Scientist: The target is a DUF6950 family protein from Alphaproteobacteria.

Target sequence: MLSYGERVAIAQAAVNKYSGRPFEWGRADCVRLAAFVLREAGRPVSLTKAGAYSTATGALRALKRAGFSTLPEAVSAHGLVEIAPAAAWPGDLMLLPQEGEGTWGGALVVRLTNGRALGFIDGVGAILQPSALVTAWRLG

Starting minibinder: MNKKYREFNRRMNKYMKKDDAKKDKADELLDKYIESPNLSDEEIEEIFKKIMKEVFGDDGFEKMLAQ

Predicted complex (target, then binder):
């Protein structure tokens, strides 16, 4: 079990790495953000089966190569316990609703303090106040 | 949660301090070398030895542990 201080440190590390960073498929996207947080929490995360990708279409193919149809499916397959978004603590992963007609199932973001989250918005890593959340997962 | 992974990752990040280029390199190597979420302690240690060697030279892992 991670302490509260450890969770805040992980969330801060994610902010330091990704806030203000331009979105790049396969280098700086919500999968890499989630993988970073999981690794900081002590979970070895393998992206080998997904392979490299540099476009939205490539990212969807990488998700399928890894054996998953959606991002929520991939997160749950890494052994994280799904929780109600209201129960999320700093560092926990959360899923924003899918916008548009993509097949991803939503966008992954990282819970911060005061109901805020870190995610990619309009092509850049940014801190936001989510208005709706689909689900969340306990970091550990 | 893997205790060896967590310990080595924390020590590696501390050893890199604020060197963003080295941190980015280490992240690339983690992407390359972690092929399963279910690694043994021995596999994890070998991965971190390999990463620290590639980033800091032959004695990088030992120096990381000694800091």
């Amino acid at each position: 079990m991670l302490s509260y201080g450890e969770r805040v440190a992980i969330a801060q590390a994610a902010v330091n790495k990704y806030s203000g960073r331009p979105f790049e498929w396969g280098r700086a996207d919500c999968v890499r953000l989630a993988a970073f947080v999981l690794r900081e929490a002590g979970r070895p995360v393998s992206l080998t089966k997904a392979g490299a990708y540099s476009t939205a279409t490539g990212a969807l193919r990488a998700l399928k190569r890894a054996g998953f149809s959606t991002l929520p499916e991939a997160v749950s397959a890494h052994g994280l316990v799904e929780i109600a978004p209201a129960a999320a603590w700093p560092g926990d992963l959360m899923l924003l609703p899918q916008e548009g007609e993509g097949t991803w199932g939503g966008a992954l973001v990282v819970r911060l303090t005061n109901g805020r989250a870190l995610g990619f918005i309009d092509g850049v890593g940014a801190i936001l106040q989510p208005s709706a959340l689909v689900t969340a997962w306990r970091l550990g | 949660m893997n205790k060896k992974y967590r310990e080595f990752n924390r020590r590696m990040n501390k050893y890199m301090k604020k060197d963003d280029a080295k941190k980015d390199k280490a992240d690339e190597l983690l992407d390359k070398y972690i092929e399963s979420p279910n690694l043994s302690d021995e596999e994890i240690e070998e991965i971190f030895k390999k990463i620290m060697k590639e980033v800091f030279g032959d004695d990088g892992f030992e120096k990381m542990l000694a800091q």

Colleague: All structures and effects of edits discussed here are computed predictions, not measurements.

Scientist: The first step is Y5D+L30D. Binder Y5 lies against target R39, G42, R43 and P44, and binder L30 against target R39. Is the binder improved?

Colleague: It appears not; predicted binding worsens, and no reliable pose emerges. Short, charged aspartates probably cannot replace the packing of the larger side chains, though either edit could be responsible.

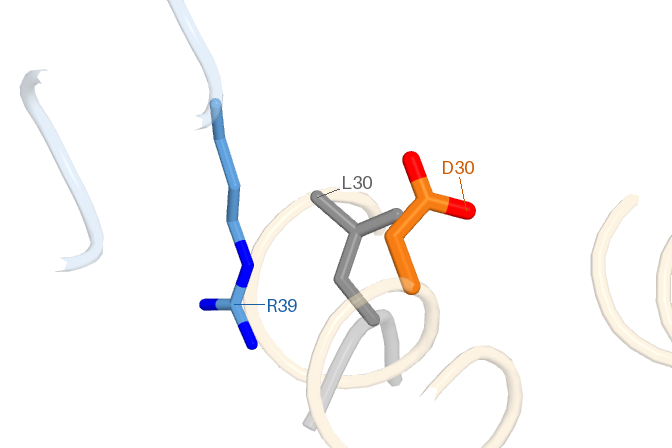
Binder L30D near target R39, with the old side chain gray, the new one orange and target residues blue. Dashes in these pictures mark polar contacts in a single prediction; some don't hold up in repeat predictions, and the text doesn't count them.

Scientist: Binder D31 forms salt bridges with target R32 and R39, while binder L39 grazes target P44. Is D31N+L39F likely to reinforce the interaction?

Colleague: No, it is predicted to undermine it, leaving the binder's placement uncertain. Removing the charge that pairs with those arginines is a plausible cause, but the bulkier phenylalanine may contribute.

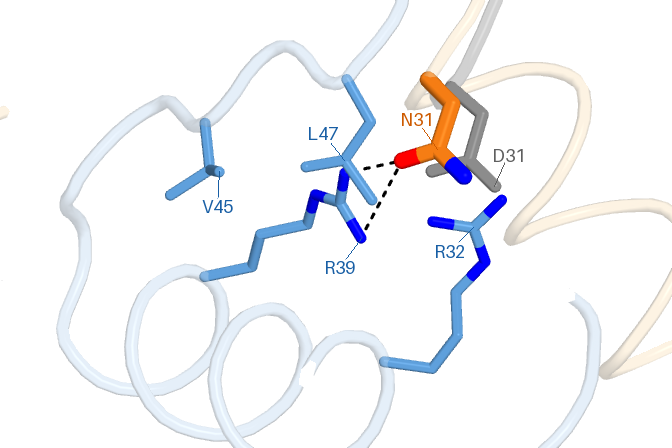
Binder D31N with target R32, R39, V45 and L47.

Scientist: Binder N2 touches target P44 and shares a backbone hydrogen bond with G42; binder N9 hydrogen-bonds to target E40. Is N2Q+N9E a stronger binder than the parent?

Colleague: No, weaker in the prediction, with no dependable pose. A glutamate beside target E40 may be repelled, although that edit isn't tested alone.

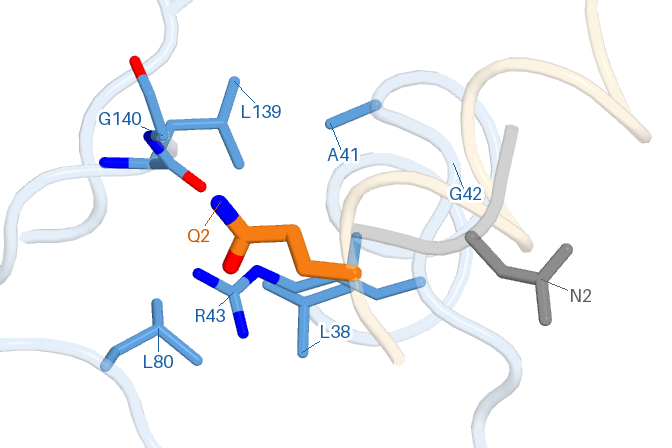
Binder N2Q near target A41, G42 and R43.

Scientist: D24, in the binder's second helix, makes a salt bridge with target K17. Does D24L improve the binder?

Colleague: It appears not; modelled binding worsens and the pose becomes uncertain. Leucine cannot pair with a lysine's charge, so that bridge probably matters.

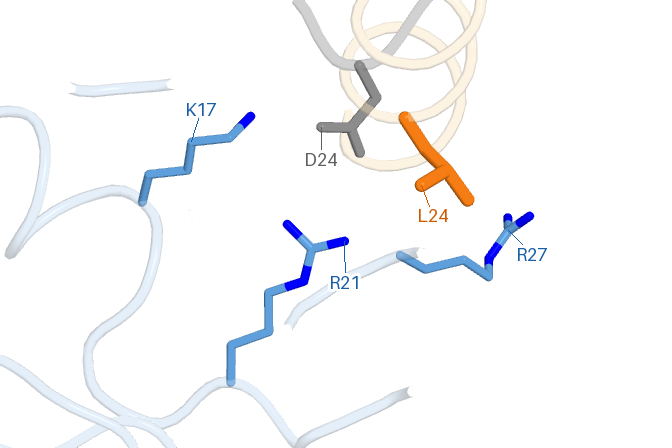
Binder D24L with target K17, R21 and R27.

Scientist: Binder loop residue E35 hydrogen-bonds through its backbone to target S46. Is E35K likely to reinforce the interaction?

Colleague: No, it is expected to undermine it, and no clear pose results. Lysine offers the same backbone, so that contact doesn't explain the loss; the charge reversal might.

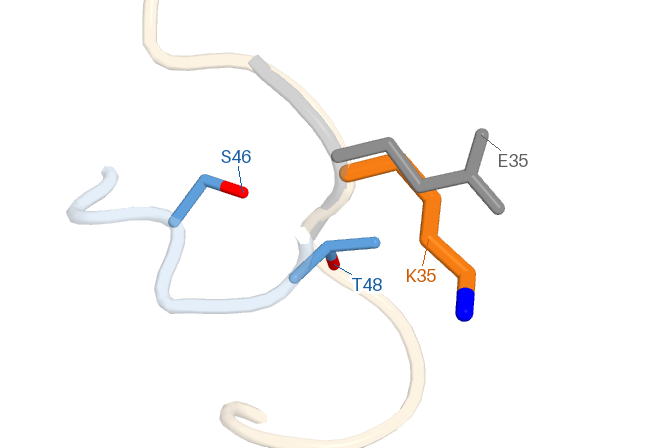
Binder E35K with target S46 and T48.

Scientist: P37, in the same binder loop, only brushes target P44 and S46. Is P37A stronger than the parent?

Colleague: No, it is predicted to be equivalent, so proline stays. Alanine still skims target P44, suggesting that the proline ring adds little.

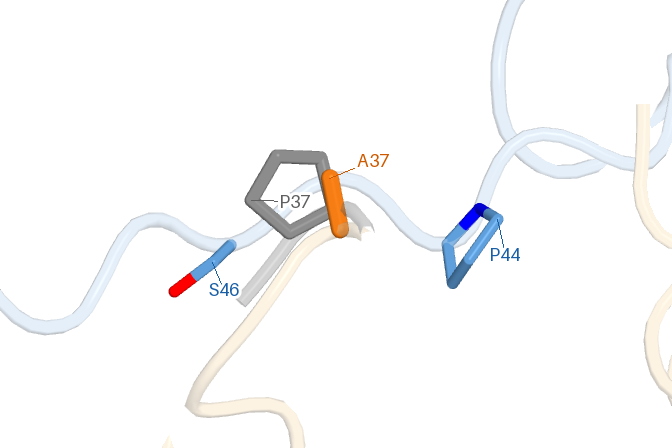
Binder P37A with target P44 and S46.

Scientist: R6, in the binder's first helix, forms a salt bridge with target E6 and rests on G42. Is the binder improved by R6N?

Colleague: It appears not; computed binding worsens, without a trustworthy pose. Asparagine lacks both the reach and the charge of arginine, and either could matter.

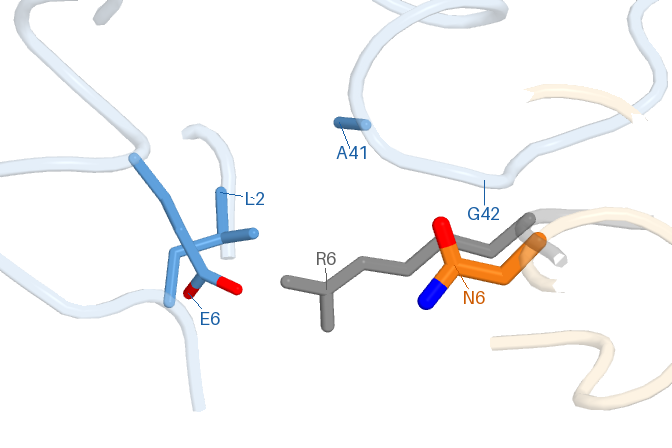
Binder R6N with target L2, E6, A41 and G42.

Scientist: Is R6V, replacing that same arginine, likely to reinforce the interaction?

Colleague: No, the prediction has it undermined, with the placement again unresolved. A small hydrophobic residue falls short as the polar one does, which points to a need for length or positive charge.

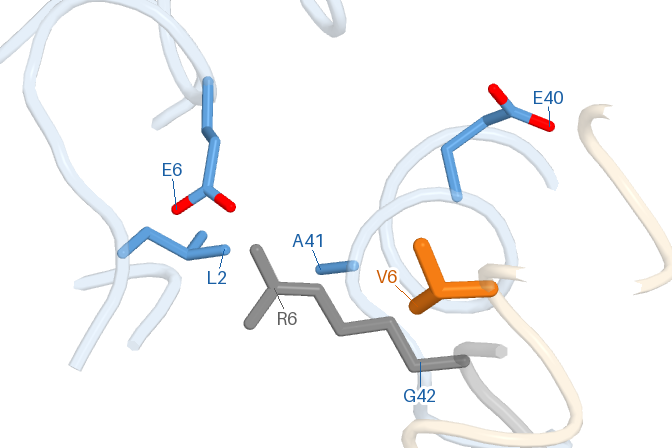
Binder R6V with target L2, E6, E40, A41 and G42.

Scientist: D20 and K23, in the binder's second helix, have no consistent target contacts. Is D20I+K23S stronger than the parent?

Colleague: Yes, predicted to be far stronger, and it becomes the parent. Binder I20 nestles against target K17 and R21, while binder S23 hydrogen-bonds to that lysine through both backbone and side chain. Isoleucine probably suits the hydrocarbon stems of these basic residues, and removing the binder's lysine may ease repulsion. The credit belongs to the pair.

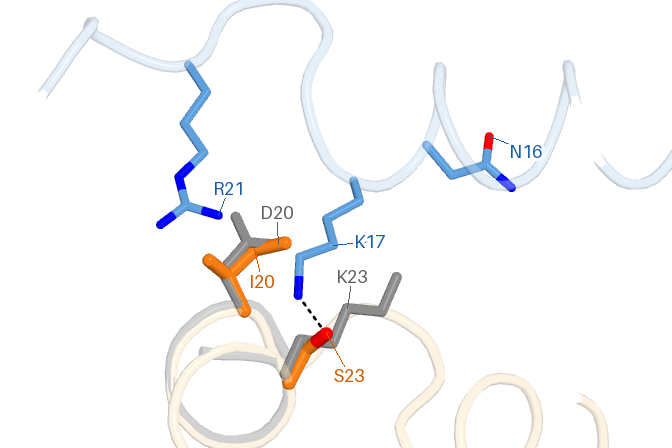
Binder D20I+K23S with target N16, K17 and R21.

Scientist: M1, at the binder's tip, touches target L2, A41 and R43. Does M1L improve the binder?

Colleague: It appears so; predicted binding improves, and the edit is carried forward. Leucine sits against target R43 and G140, and binder E28 gains a salt bridge with target R27. The compact, branched side chain may fit this spot more neatly.

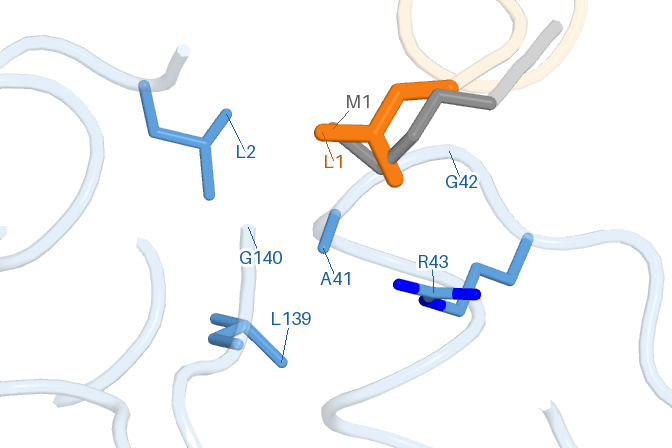
Binder M1L near target L2, A41, R43 and G140.

Scientist: Binder R6 now contacts target L2, A41 and G42 besides bridging to E6. Binder N9 touches target R39 and hydrogen-bonds to E40. Is R6V+N9S likely to reinforce the interaction?

Colleague: No, it is predicted to undermine it severely. Serine keeps the bond to target E40, but valine hardly reaches the surface. That fits the earlier loss with R6V alone, though serine may add to it.

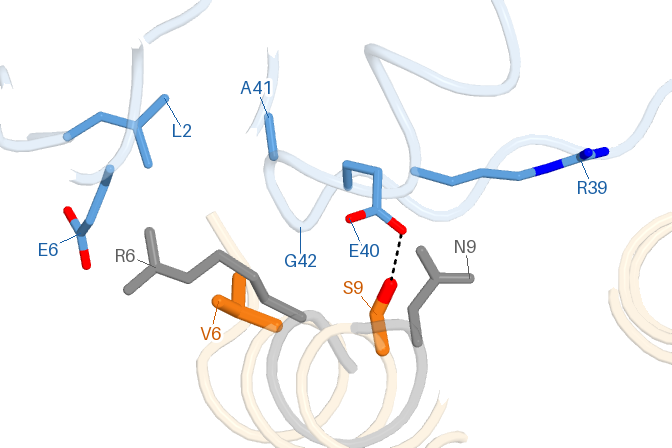
Binder R6V+N9S near target L2, E6, R39 and E40.

Scientist: M16, in the binder's first helix, makes no lasting contact, while binder L39 now rests on target P44. Is M16F+L39K stronger than the parent?

Colleague: No, far weaker by prediction. Neither new residue holds on to the target, and binder L30 and I34 also lose some packing. Giving up the hydrophobic contact with target P44 may hurt, or phenylalanine may disturb the binder's own fold.

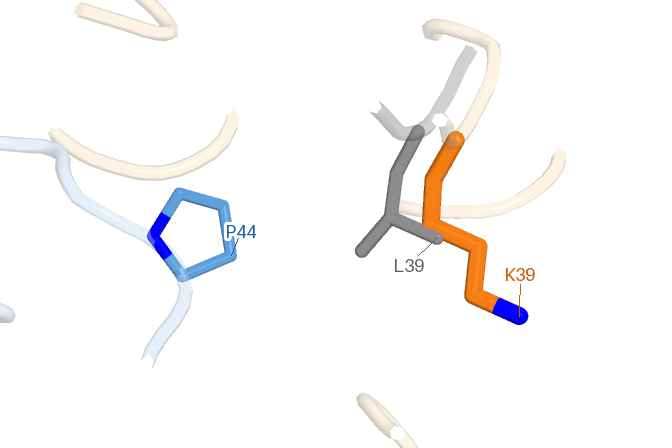
Binder L39K with target P44.

Scientist: Binder N2 pairs backbones with target G42. Binder D31 bridges to target R32 and R39 and hydrogen-bonds with S46, L47 and T48. Is the binder improved by N2T+D31E?

Colleague: It appears not; modelled binding worsens sharply. Threonine loses the bond to target G42. Glutamate still reaches target R39 and T48 but lets go of R32, S46 and L47. Its extra length may spoil a close fit, though both sites change together.

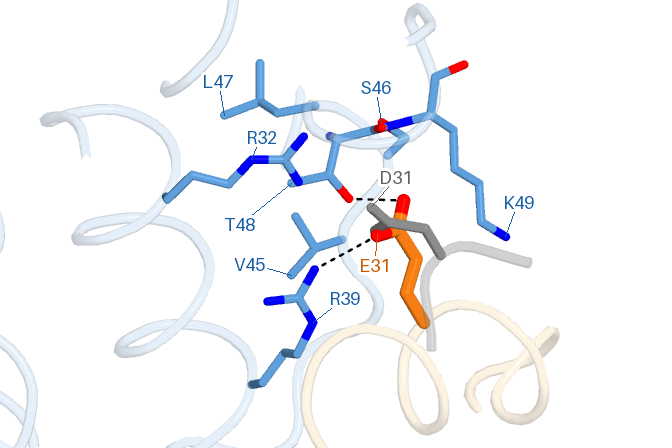
Binder D31E near target R32, R39, S46, L47 and T48.

Scientist: Binder loop residue I34 leans on target P44 and S46. Is I34V likely to reinforce the interaction?

Colleague: No, the prediction leaves it about as it is, and the parent stays. Valine still covers target P44 and makes a backbone hydrogen bond to S46, so isoleucine's extra carbon seems dispensable.

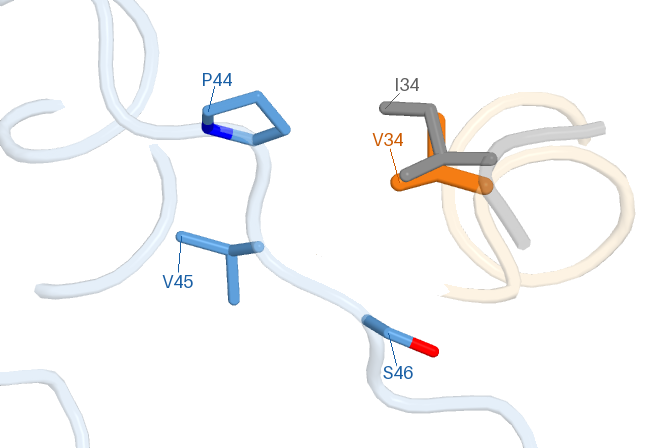
Binder I34V with target P44, V45 and S46.

Scientist: N9Y+I34V combines that edit with replacing the binder asparagine that touches target R39 and bonds to E40. Is this variant stronger than the parent?

Colleague: Yes, stronger in the prediction, and both edits enter the parent. Tyrosine spreads across target F36, R39 and E40, while valine contacts target P44 and S46. Since I34V alone changes little, the gain probably comes from the ring covering more of the target helix.

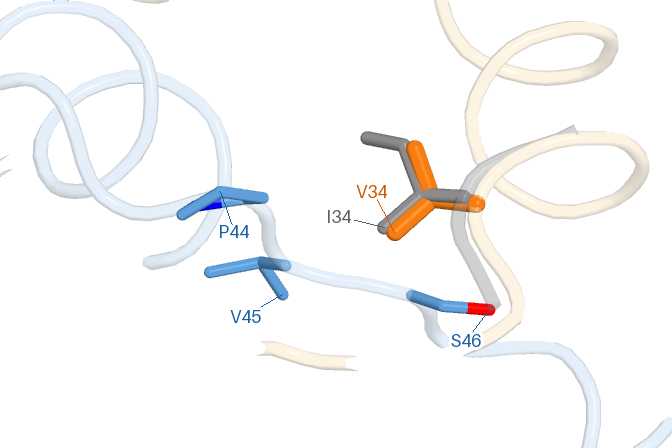
Binder I34V, made alongside N9Y, with target P44, V45 and S46.

Scientist: Binder Y5 still lies on target R39, G42, R43 and P44; binder D31 holds target R39 and S46 through T48. Does Y5G+D31E improve the binder?

Colleague: It appears not; expected binding is much worse. Glycine makes no stable contact, and binder L1 and N2 lose theirs. Glutamate bridges to target R32 and R39 but releases the target loop. Both the missing ring and the longer acid could be at fault.

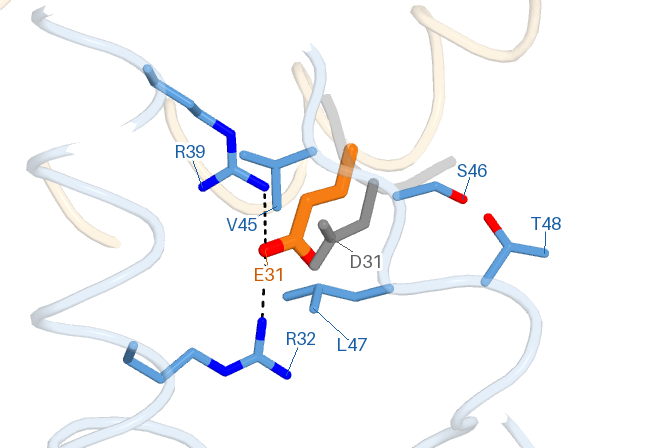
Binder D31E, made alongside Y5G, near target R32, R39 and S46 through T48.

Scientist: Binder Y9 covers target F36, R39 and E40, and binder S36 just grazes target P44. Is Y9F+S36K likely to reinforce the interaction?

Colleague: No, it is computed to undermine it. Phenylalanine keeps the same partners and lysine only brushes target P44 and S46, so the contacts offer no clear explanation. The lost hydroxyl or the added charge might matter.

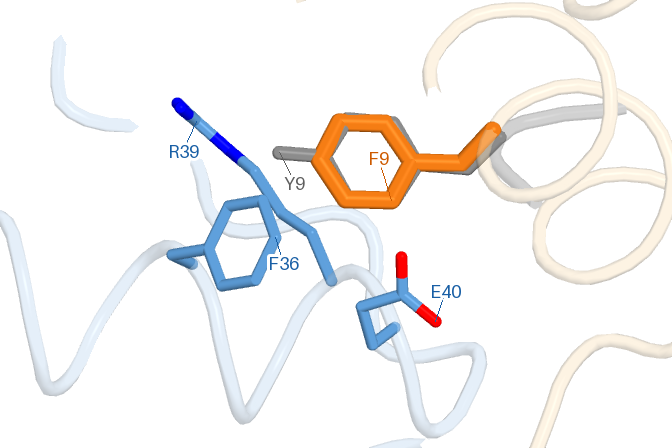
Binder Y9F with target F36, R39 and E40.

Scientist: Binder P37 lightly touches target P44, and binder L39 sits against it. Is P37L+L39K stronger than the parent?

Colleague: No, predicted to be weaker. The new leucine meets target P44, but lysine loses that contact, and binder V34 loses its bond to target S46. Both variants containing L39K fare worse, suggesting that leucine is preferred there, though neither isolates it.

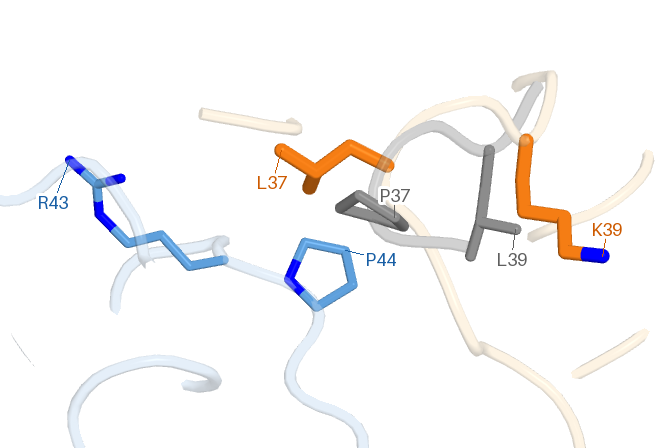
Binder P37L+L39K with target R43 and P44.

Scientist: Binder L1 rests against target R43 and G140. Is the binder improved by L1W?

Colleague: It appears not; predicted binding worsens. Tryptophan keeps those partners and adds target L38, A41, L80 and L139, so wider contact is no guarantee of improvement. The large ring may be awkward to accommodate.

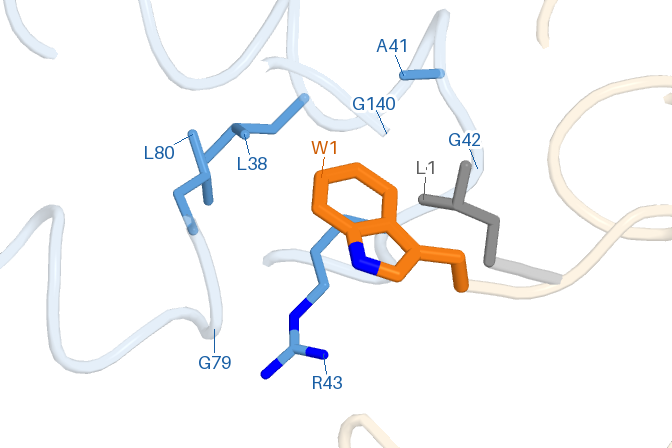
Binder L1W near target L38, A41, R43, L80 and G140.

Scientist: Which design comes out best overall?

Colleague: The one carrying M1L+N9Y+D20I+K23S+I34V. It is predicted to bind far better than the starting design, and its interface is modelled with confidence.

Final sequence: LNKKYREFYRRMNKYMKKDIAKSDKADELLDKYVESPNLSDEEIEEIFKKIMKEVFGDDGFEKMLAQ

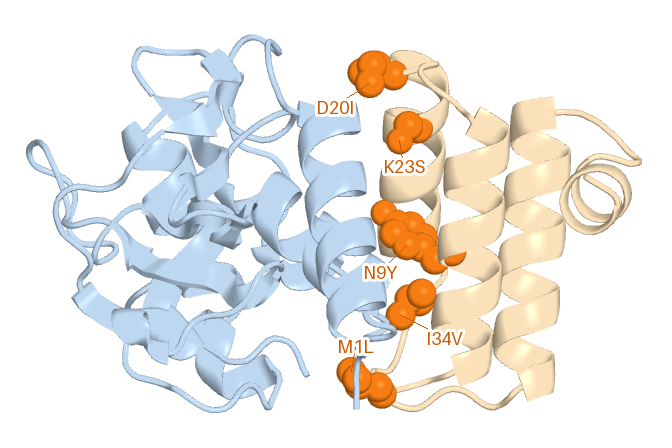
The final complex, with the target pale blue, the binder pale orange and side chains that differ from the start as orange spheres.

Scientist: What does this target want from a binder?

Colleague: On the binder's first helix, the predictions favor tyrosines at 5 and 9, covering target F36, R39, E40 and the loop through P44. They also favor a long, positive arginine at 6, and leucine over methionine or tryptophan at the binder's tip.

On the second helix, they favor hydrophobic I20 together with small, polar S23, plus acidic D24, all facing target K17 and R21. Binder D31 seems best left as a short acid, reaching both target R39 and the loop from S46 to T48. Aliphatic side chains at binder positions 34 and 39 suit target P44.

The predictions argue against shortening binder R6, making D24 hydrophobic or reversing the charge of E35. Less certainly, because the evidence comes from paired edits, they also argue against removing the binder's Y5 ring, lengthening or neutralizing its D31, or putting lysine in place of its L39.